The target is an AsnC-type helix-turn-helix domain-containing protein from Riemerella, possibly just one domain of it. The site combines a helical face with neighbouring strands and loops, and the binder is a 119-residue nanobody.

Target sequence: MKEIAAKVSLSVTPVHDRIKKLEANGYIKGYTAIVDAEKLGYGFTTYMQIKLIKHQEDIFNKFKEEILSFEEVTEAAFTSGDYDVIMKLLLRDLHHYEEFILRKISKLDIIDSVKSSFTFKYIKNNHQAVSVENIK

Starting nanobody: QVQLQESGGGLVQAGGSLRLSCAASGFTFSDFIMGWYRQAPGKEREFVAAIYIEEGISYADSVKGRFTISRDNAKNTVYLQMNSLKPEDTAVYYCAAHDPDKVRDFDYWGQGTQVTVSS

Folding the sequences together gives this model.
């Protein structure tokens, strides 16, 4: 709280009231830390596109339920185009990727095919900042 | 027909070095993850190293700093340089290939090469 107030040249009390208003109105849904995953031993990021066997709501719902249980998956979304899903995996290394495929993904009978893209270096990786200017 | 053929195994004294090679055919080599696994008598097969590209390399903790995996895509060959060998490195070493765009029926294995490290 004090750090934010110092950056915007405000006293702590008005900043606190604005933050509480954002929370009460649902603009702030939660808080998280931005961590250096590589220092925690998770230096291997993979994007995986998945094609499901059918474009049916029950297949999409089954896939969604399965993916929610996988800790390795940090982001997942249904997409347009040649594939139905894109997801981001945060893994320790290439071996962890192979174990994830063998132990989790290969067991899903609703998956037709995948395309994996291993990341080697981020060109841009900005995190969204919270702006307080839009609070009345 | 997919073929993986290991070579370079043998008997070496502790502290010594060996270089394993695996020649591959029957698939687009540069598209596959290549790896080395090993199996000692009475033990389960365990992971040693894998490589996709130079930035995509993984090692088991027990071999980090001693073993180096590399690949030559022009020769369709993957290598394992093993330095500072210990008796516990004694095992049959297997070459493996994995298609990262498949989730089933994609693993290929060589026949293995024996590495024996004497004390």
């Amino acid at each position: 709280m004090k750090e934010i107030a110092a950056k915007v040249s405000l006293s702590v009390t008005p900043v606190h009231d604005r933050i509480k208003k954002l929370e009460a109105n649902g603009y702030i849904k939660g808080y998280t830390a931005i961590v250096d995953a590589e220092k925690l031993g998770y230096g291997f990021t993979t994007y995986m596109q998945i094609k499901l066997i059918k474009h049916q709501e029950d297949i999409f719902n089954k896939f969604k339920e399965e993916i929610l249980s996988f800790e390795e998956v940090t982001e997942a979304a249904f997409t347009s185009g040649d594939y139905d899903v894109i997801m981001k995996l945060l893994l320790r290394d290439l071996h962890h990727y192979e174990e994830f495929i063998l132990r989790k993904i290969s067991k899903l009978d609703i998956i037709d095919s995948v395309k994996s893209s291993f990341t080697f270096k981020y060109i841009k990786n900005n995190h969204q900042a919270v702006s307080v200017e839009n609070i009345k | 027909q997919v073929q993986l053929q290991e070579s370079g195994g043998g008997l070496v004294q502790a502290g010594g070095s060996l270089r394993l090679s695996c020649a591959a055919s029957g698939f687009t080599f540069s598209d596959f993850i290549m790896g080395w696994y090993r199996q000692a008598p009475g033990k389960e097969r365990e992971f040693v190293a894998a490589i996709y590209i130079e930035e995509g390399i993984s090692y088991a903790d027990s071999v980090k700093g001693r073993f180096t995996i590399s690949r030559d895509n022009a020769k369709n060959t993957v290598y394992l340089q093993m330095n500072s060998l210990k008796p516990e490195d004694t095992a049959v070493y297997y070459c493996a290939a994995h298609d990262p765009d498949k989730v089933r029926d994609f693993d290929y294995w060589g026949q293995g090469t024996q590495v024996t490290v004497s004390s």

Numbering runs sequentially along each chain and follows no antibody scheme. The target's helical face includes L94, H95, Y97, E98, I101, L102 and I105, and a strand carrying V114 to F118 leads into a loop at F120. Every structure and binding outcome here is computed, and none is measured. Each mutant is built on and compared with the reference, the best design so far.

## Mutant 1: S58M

The binder's S58, in CDR2, rests against target D93. If S58M is introduced, binding is predicted to weaken, so the starting design remains the reference. The mutant cannot be placed reliably on the target; methionine may simply be too long for this spot.

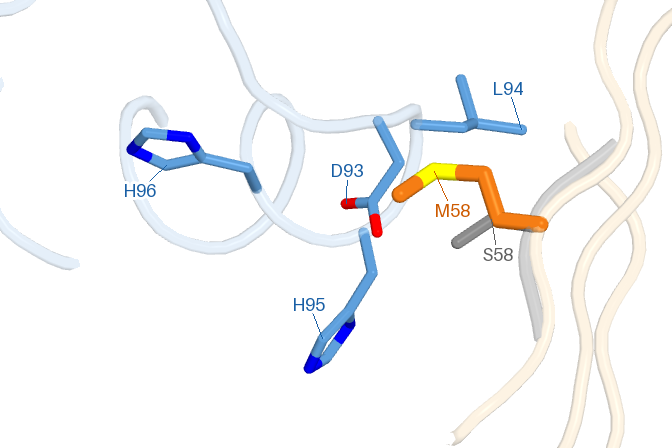
S58M laid onto the reference pose near target D93, L94, H95 and H96, with the old side chain gray, the new one orange and target residues blue. Dashes in these pictures mark polar contacts in a single prediction; the text goes by what most predictions agree on, which may be fewer bonds.

## Mutant 2: P100T

In CDR3, P100 lies against target F118, and its backbone hydrogen-bonds to target Y97 and S116. In the P100T variant, the modelled interaction is weakened, and proline stays. No dependable pose emerges, but a β-branched, polar side chain may sit poorly beside F118.

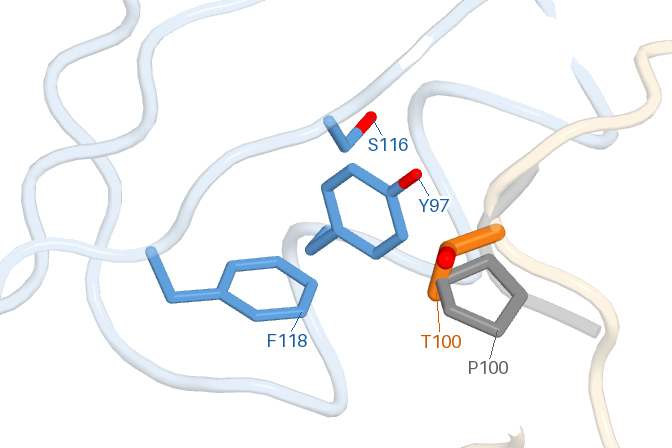
P100T with target Y97, S116 and F118.

## Mutant 3: Y52N

Y52 of CDR2 contacts the target's F118 and F120. Introduced into the binder, Y52N gives a lower predicted affinity and is dropped. The binding geometry is uncertain, though a small amide is plausibly a poor partner for two phenyl rings.

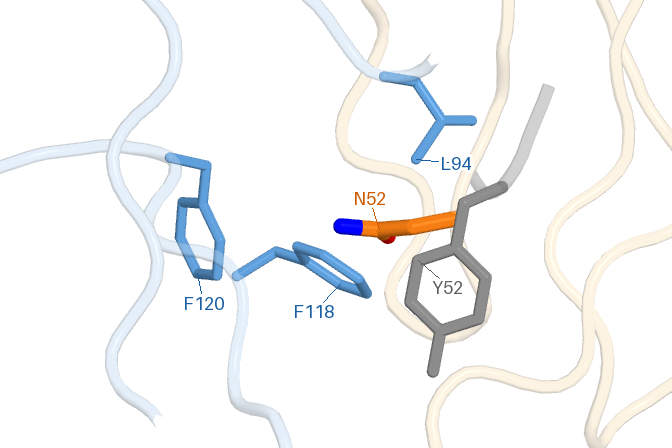
Y52N with target L94, F118 and F120.

## Mutant 4: Y52L

Y52L replaces the same tyrosine, against target F118 and F120, with an aliphatic side chain. The computed outcome is an improvement, and this mutant becomes the reference. Leucine meets target L94 and F118, giving up F120, while binder I33 loses touch with F118. Taken with asparagine, this suggests the position needs hydrophobic character but no ring.

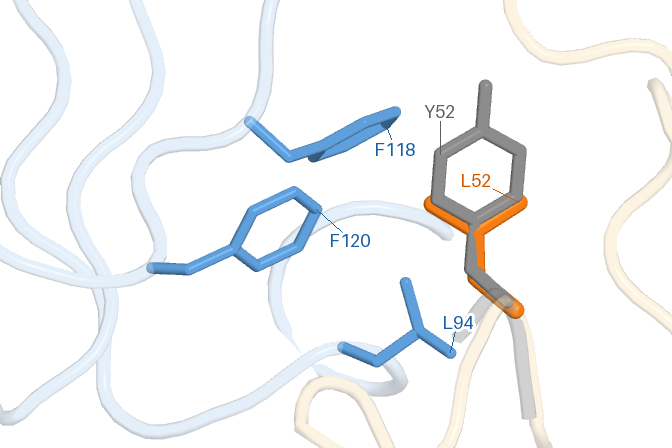
Y52L with target L94, F118 and F120.

## Mutant 5: D101Y

D101 in CDR3 lies against target K115, forms a salt bridge with it and hydrogen-bonds to the backbone of target S116. When D101Y is introduced, the complex is predicted to be about as tight, so aspartate stays. Tyrosine leans on K115 and S116, and binder Y37, H98 and F106 gain interactions with target E98. These gains may offset the lost polar bonds.

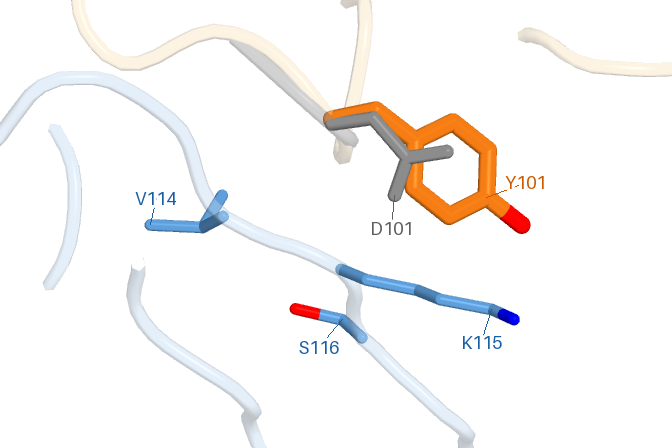
D101Y with target V114, K115 and S116.

## Mutant 6: I33V

I33, in CDR1, nestles against target L94, Y97 and E98. There is reason to expect that I33V makes binding far weaker, and the reference stands. With no trustworthy pose, the cause is a guess, but such a penalty for one carbon suggests that isoleucine fits the helix closely.

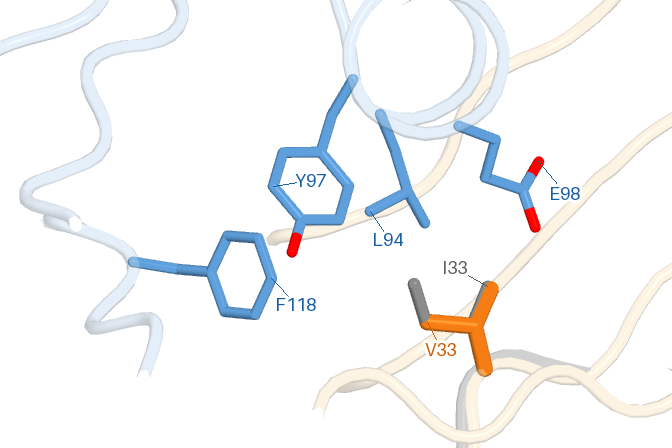
I33V laid onto the reference pose, with target L94, Y97, E98 and F118.

## Mutant 7: V103L

V103 of CDR3 touches target I105 and V114, spanning helix and strand. If V103L is introduced, binding is expected to weaken, so valine is kept. The mutant's placement is unresolved; leucine is also hydrophobic, so its length or branching is the likelier problem.

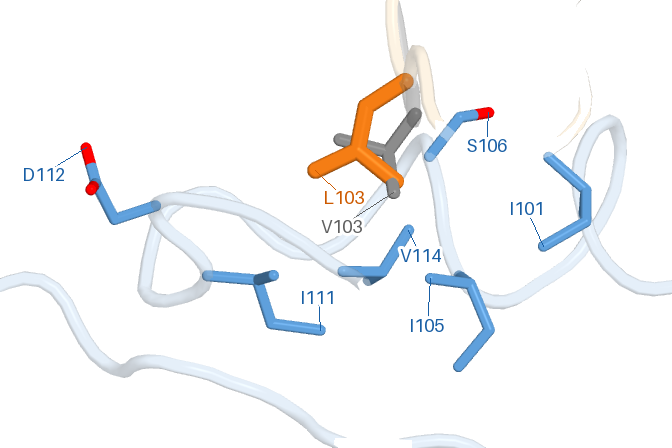
V103L with target I101, I105, S106, I111, D112 and V114.

## Mutant 8: G56L

G56 in CDR2 only grazes target L94. The predicted outcome of G56L for engagement of the target is a large improvement, and it joins Y52L in the reference.

The new leucine reaches target F44, F118 and F120. Elsewhere, binder A50 meets target L94, and binder Y37 and R104 gain hydrogen bonds to target E98 and the S106 backbone respectively, while binder I33 leaves E98. The benefit probably comes from covering an aromatic patch that glycine cannot reach, shielding nonpolar surface from water.

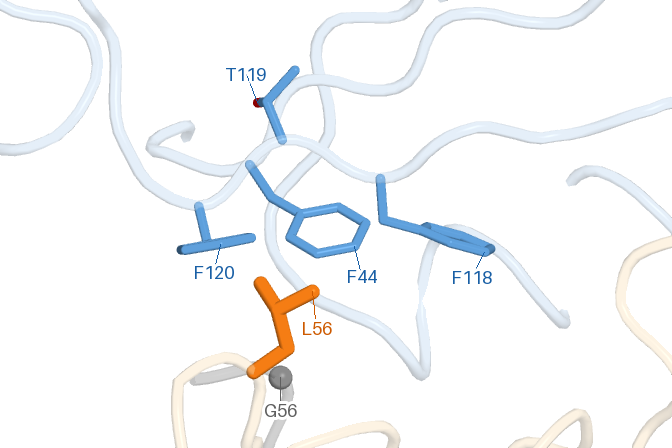
G56L with target F44, F118, T119 and F120.

## Mutant 9: P100Y

Binder P100 still contacts target F118, with backbone hydrogen bonds to target Y97 and S116. When P100Y is introduced, the modelled complex is about as tight as before, and the replacement is not kept. Tyrosine lies against Y97 and F118 and retains the bond to Y97, but loses the one to S116. Added aromatic packing may balance that loss.

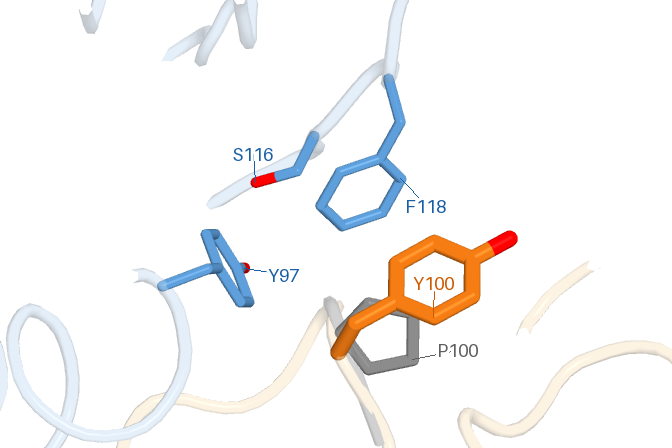
P100Y with target Y97, S116 and F118.

## Mutant 10: F106W

F106 of CDR3 covers I101 and L102 on the target's helix. F106W is expected to make binding neither stronger nor weaker, leaving the reference unchanged. Tryptophan touches the same residues, so its larger ring apparently finds nothing more to grip.

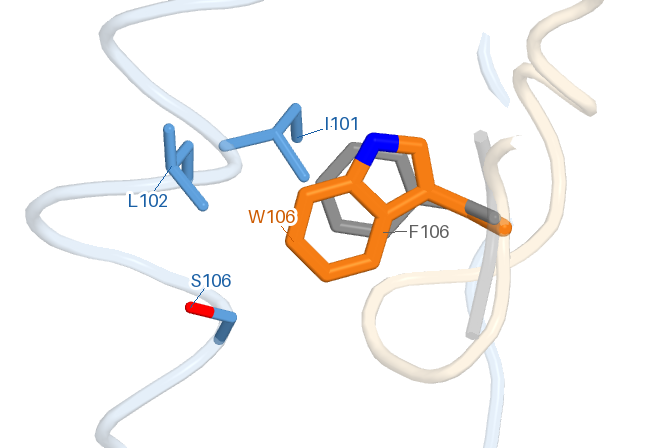
F106W with target I101, L102 and S106.

## Mutant 11: F106I

F106I removes the ring that sits on target I101 and L102. If it is introduced, predicted binding stays about the same, and phenylalanine remains. Isoleucine only brushes I101. Binder A50 loses target L94 and binder P100 loses its bond to target S116, while binder I33 regains target E98. The contacts do not explain why these losses cost so little.

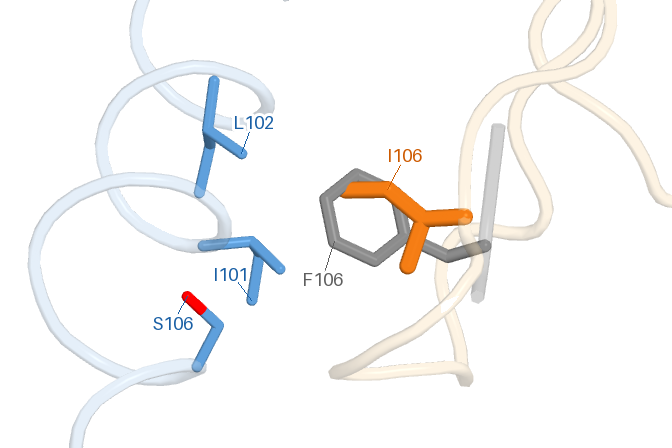
F106I with target I101, L102 and S106.

## Mutant 12: P100W

P100W puts the largest side chain where the binder's proline touches target F118 and bonds to Y97 and S116. In this variant, the computed interaction is weakened, so it is set aside. Yet tryptophan contacts all of those residues and hydrogen-bonds to Y97 and S116, and binder I33 picks up target E98. The contacts leave the loss unexplained, and size alone cannot account for tyrosine faring better than both threonine and tryptophan.

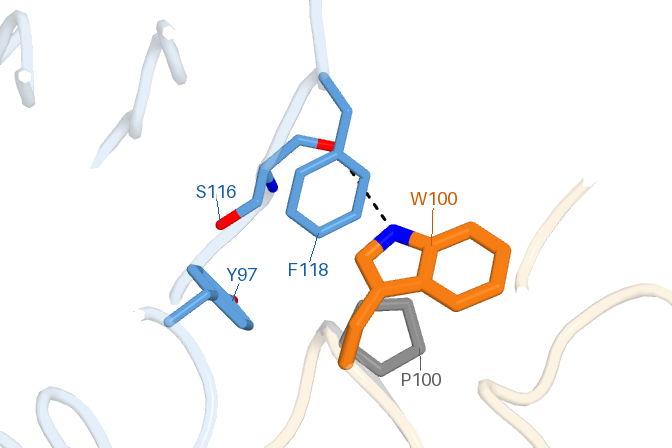
P100W with target Y97, S116 and F118.

## Mutant 13: I53S

I53 in CDR2 leans on target F120. Introduced into the binder, I53S leaves predicted affinity essentially conserved, and it is not carried forward. Serine makes no persistent contact, and binder R104 loses its bond to the backbone of target S106. Isoleucine may be dispensable because binder L56 also covers F120.

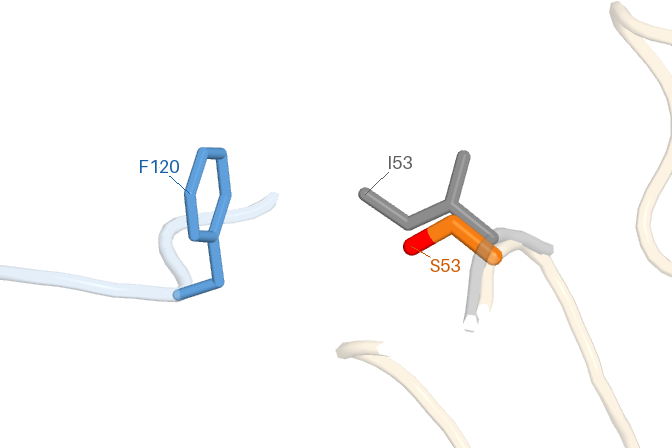
I53S with target F120.

## Mutant 14: I51E

I51, also in CDR2, makes only glancing contact with target L94. The modelled outcome of I51E is no real change, and the reference holds. Glutamate is just as marginal to L94, so its charge probably stays out of the interface.

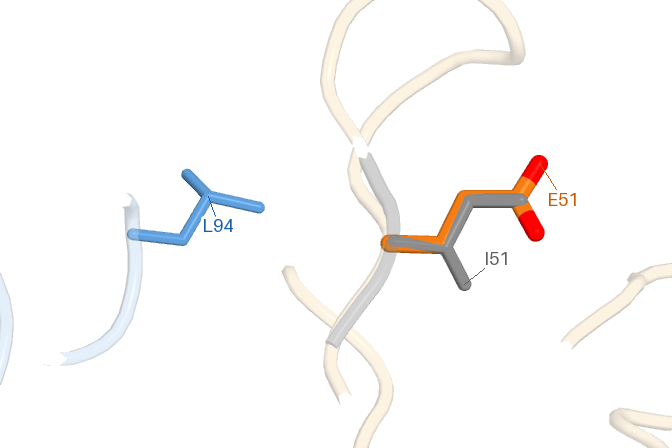
I51E with target L94.

## Mutant 15: H98F

The binder's H98, in CDR3, sits against target Y97 and E98 and hydrogen-bonds to the latter. When H98F is introduced, the complex is predicted to be tighter, making this the new reference.

Phenylalanine keeps only the packing against E98, but its neighbours adjust. Binder P100 gains a backbone-to-backbone hydrogen bond with target S116, and binder V103 and F106 reach target S106 and Y97 respectively. In exchange, binder L56 leaves target F118, and binder P100 and D101 lose their respective bonds to target Y97 and S116. The gain may therefore reflect better seating of CDR3 as a whole.

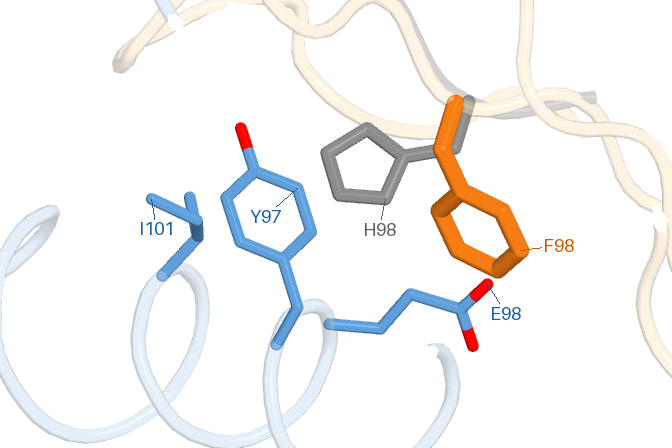
H98F with target Y97, E98 and I101.

## Mutant 16: I51M

I51M replaces the binder isoleucine that skims target L94. There is reason to expect binding to be neither stronger nor weaker, and isoleucine stays. Methionine also scarcely reaches L94, which, as with glutamate, suggests a peripheral position.

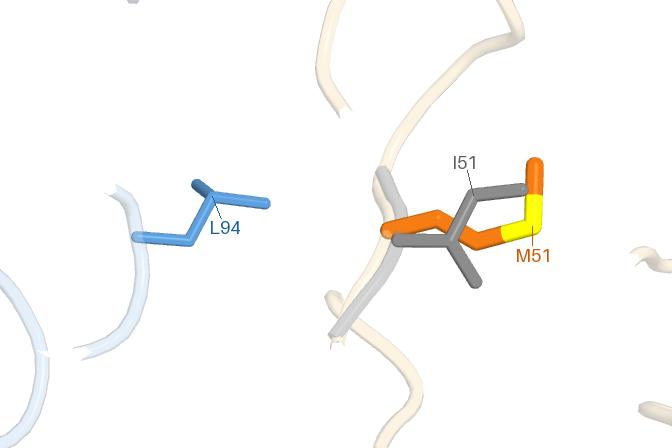
I51M with target L94.

## What the target wants from a binder

The best design is mutant 15, which carries Y52L, G56L and H98F and is predicted to bind far better than the start.

Final nanobody: QVQLQESGGGLVQAGGSLRLSCAASGFTFSDFIMGWYRQAPGKEREFVAAILIEELISYADSVKGRFTISRDNAKNTVYLQMNSLKPEDTAVYYCAAFDPDKVRDFDYWGQGTQVTVSS

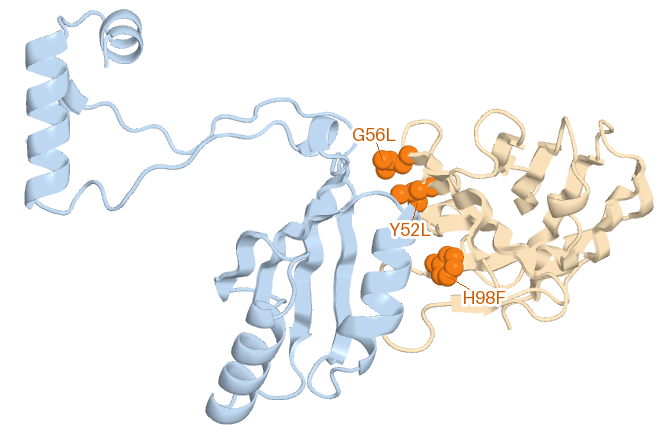
The final complex, with the target pale blue, the binder pale orange and the side chains from Y52L, G56L and H98F as orange spheres.

The predictions favor hydrophobic cover for the target's F44, F118 and F120, supplied by leucines at binder positions 52 and 56. Along the helix they favor isoleucine at binder position 33 against target L94 and Y97, phenylalanine at 98 against target E98, and valine at 103 between target I105 and V114. The binder's small S58 suits the spot beside target D93, and its P100 holds the target strand at S116 through backbone hydrogen bonding, although tyrosine is tolerated there. Framework Y37 and F47 meet target H95, but neither is varied here.

Binder positions 51, 53, 101 and 106 accept the replacements tried with little computed effect. The changes to avoid, by these predictions, are shortening I33 above all, lengthening S58 or V103, a small polar residue at 52, and threonine or tryptophan at 100. Fit appears to matter more than added contacts.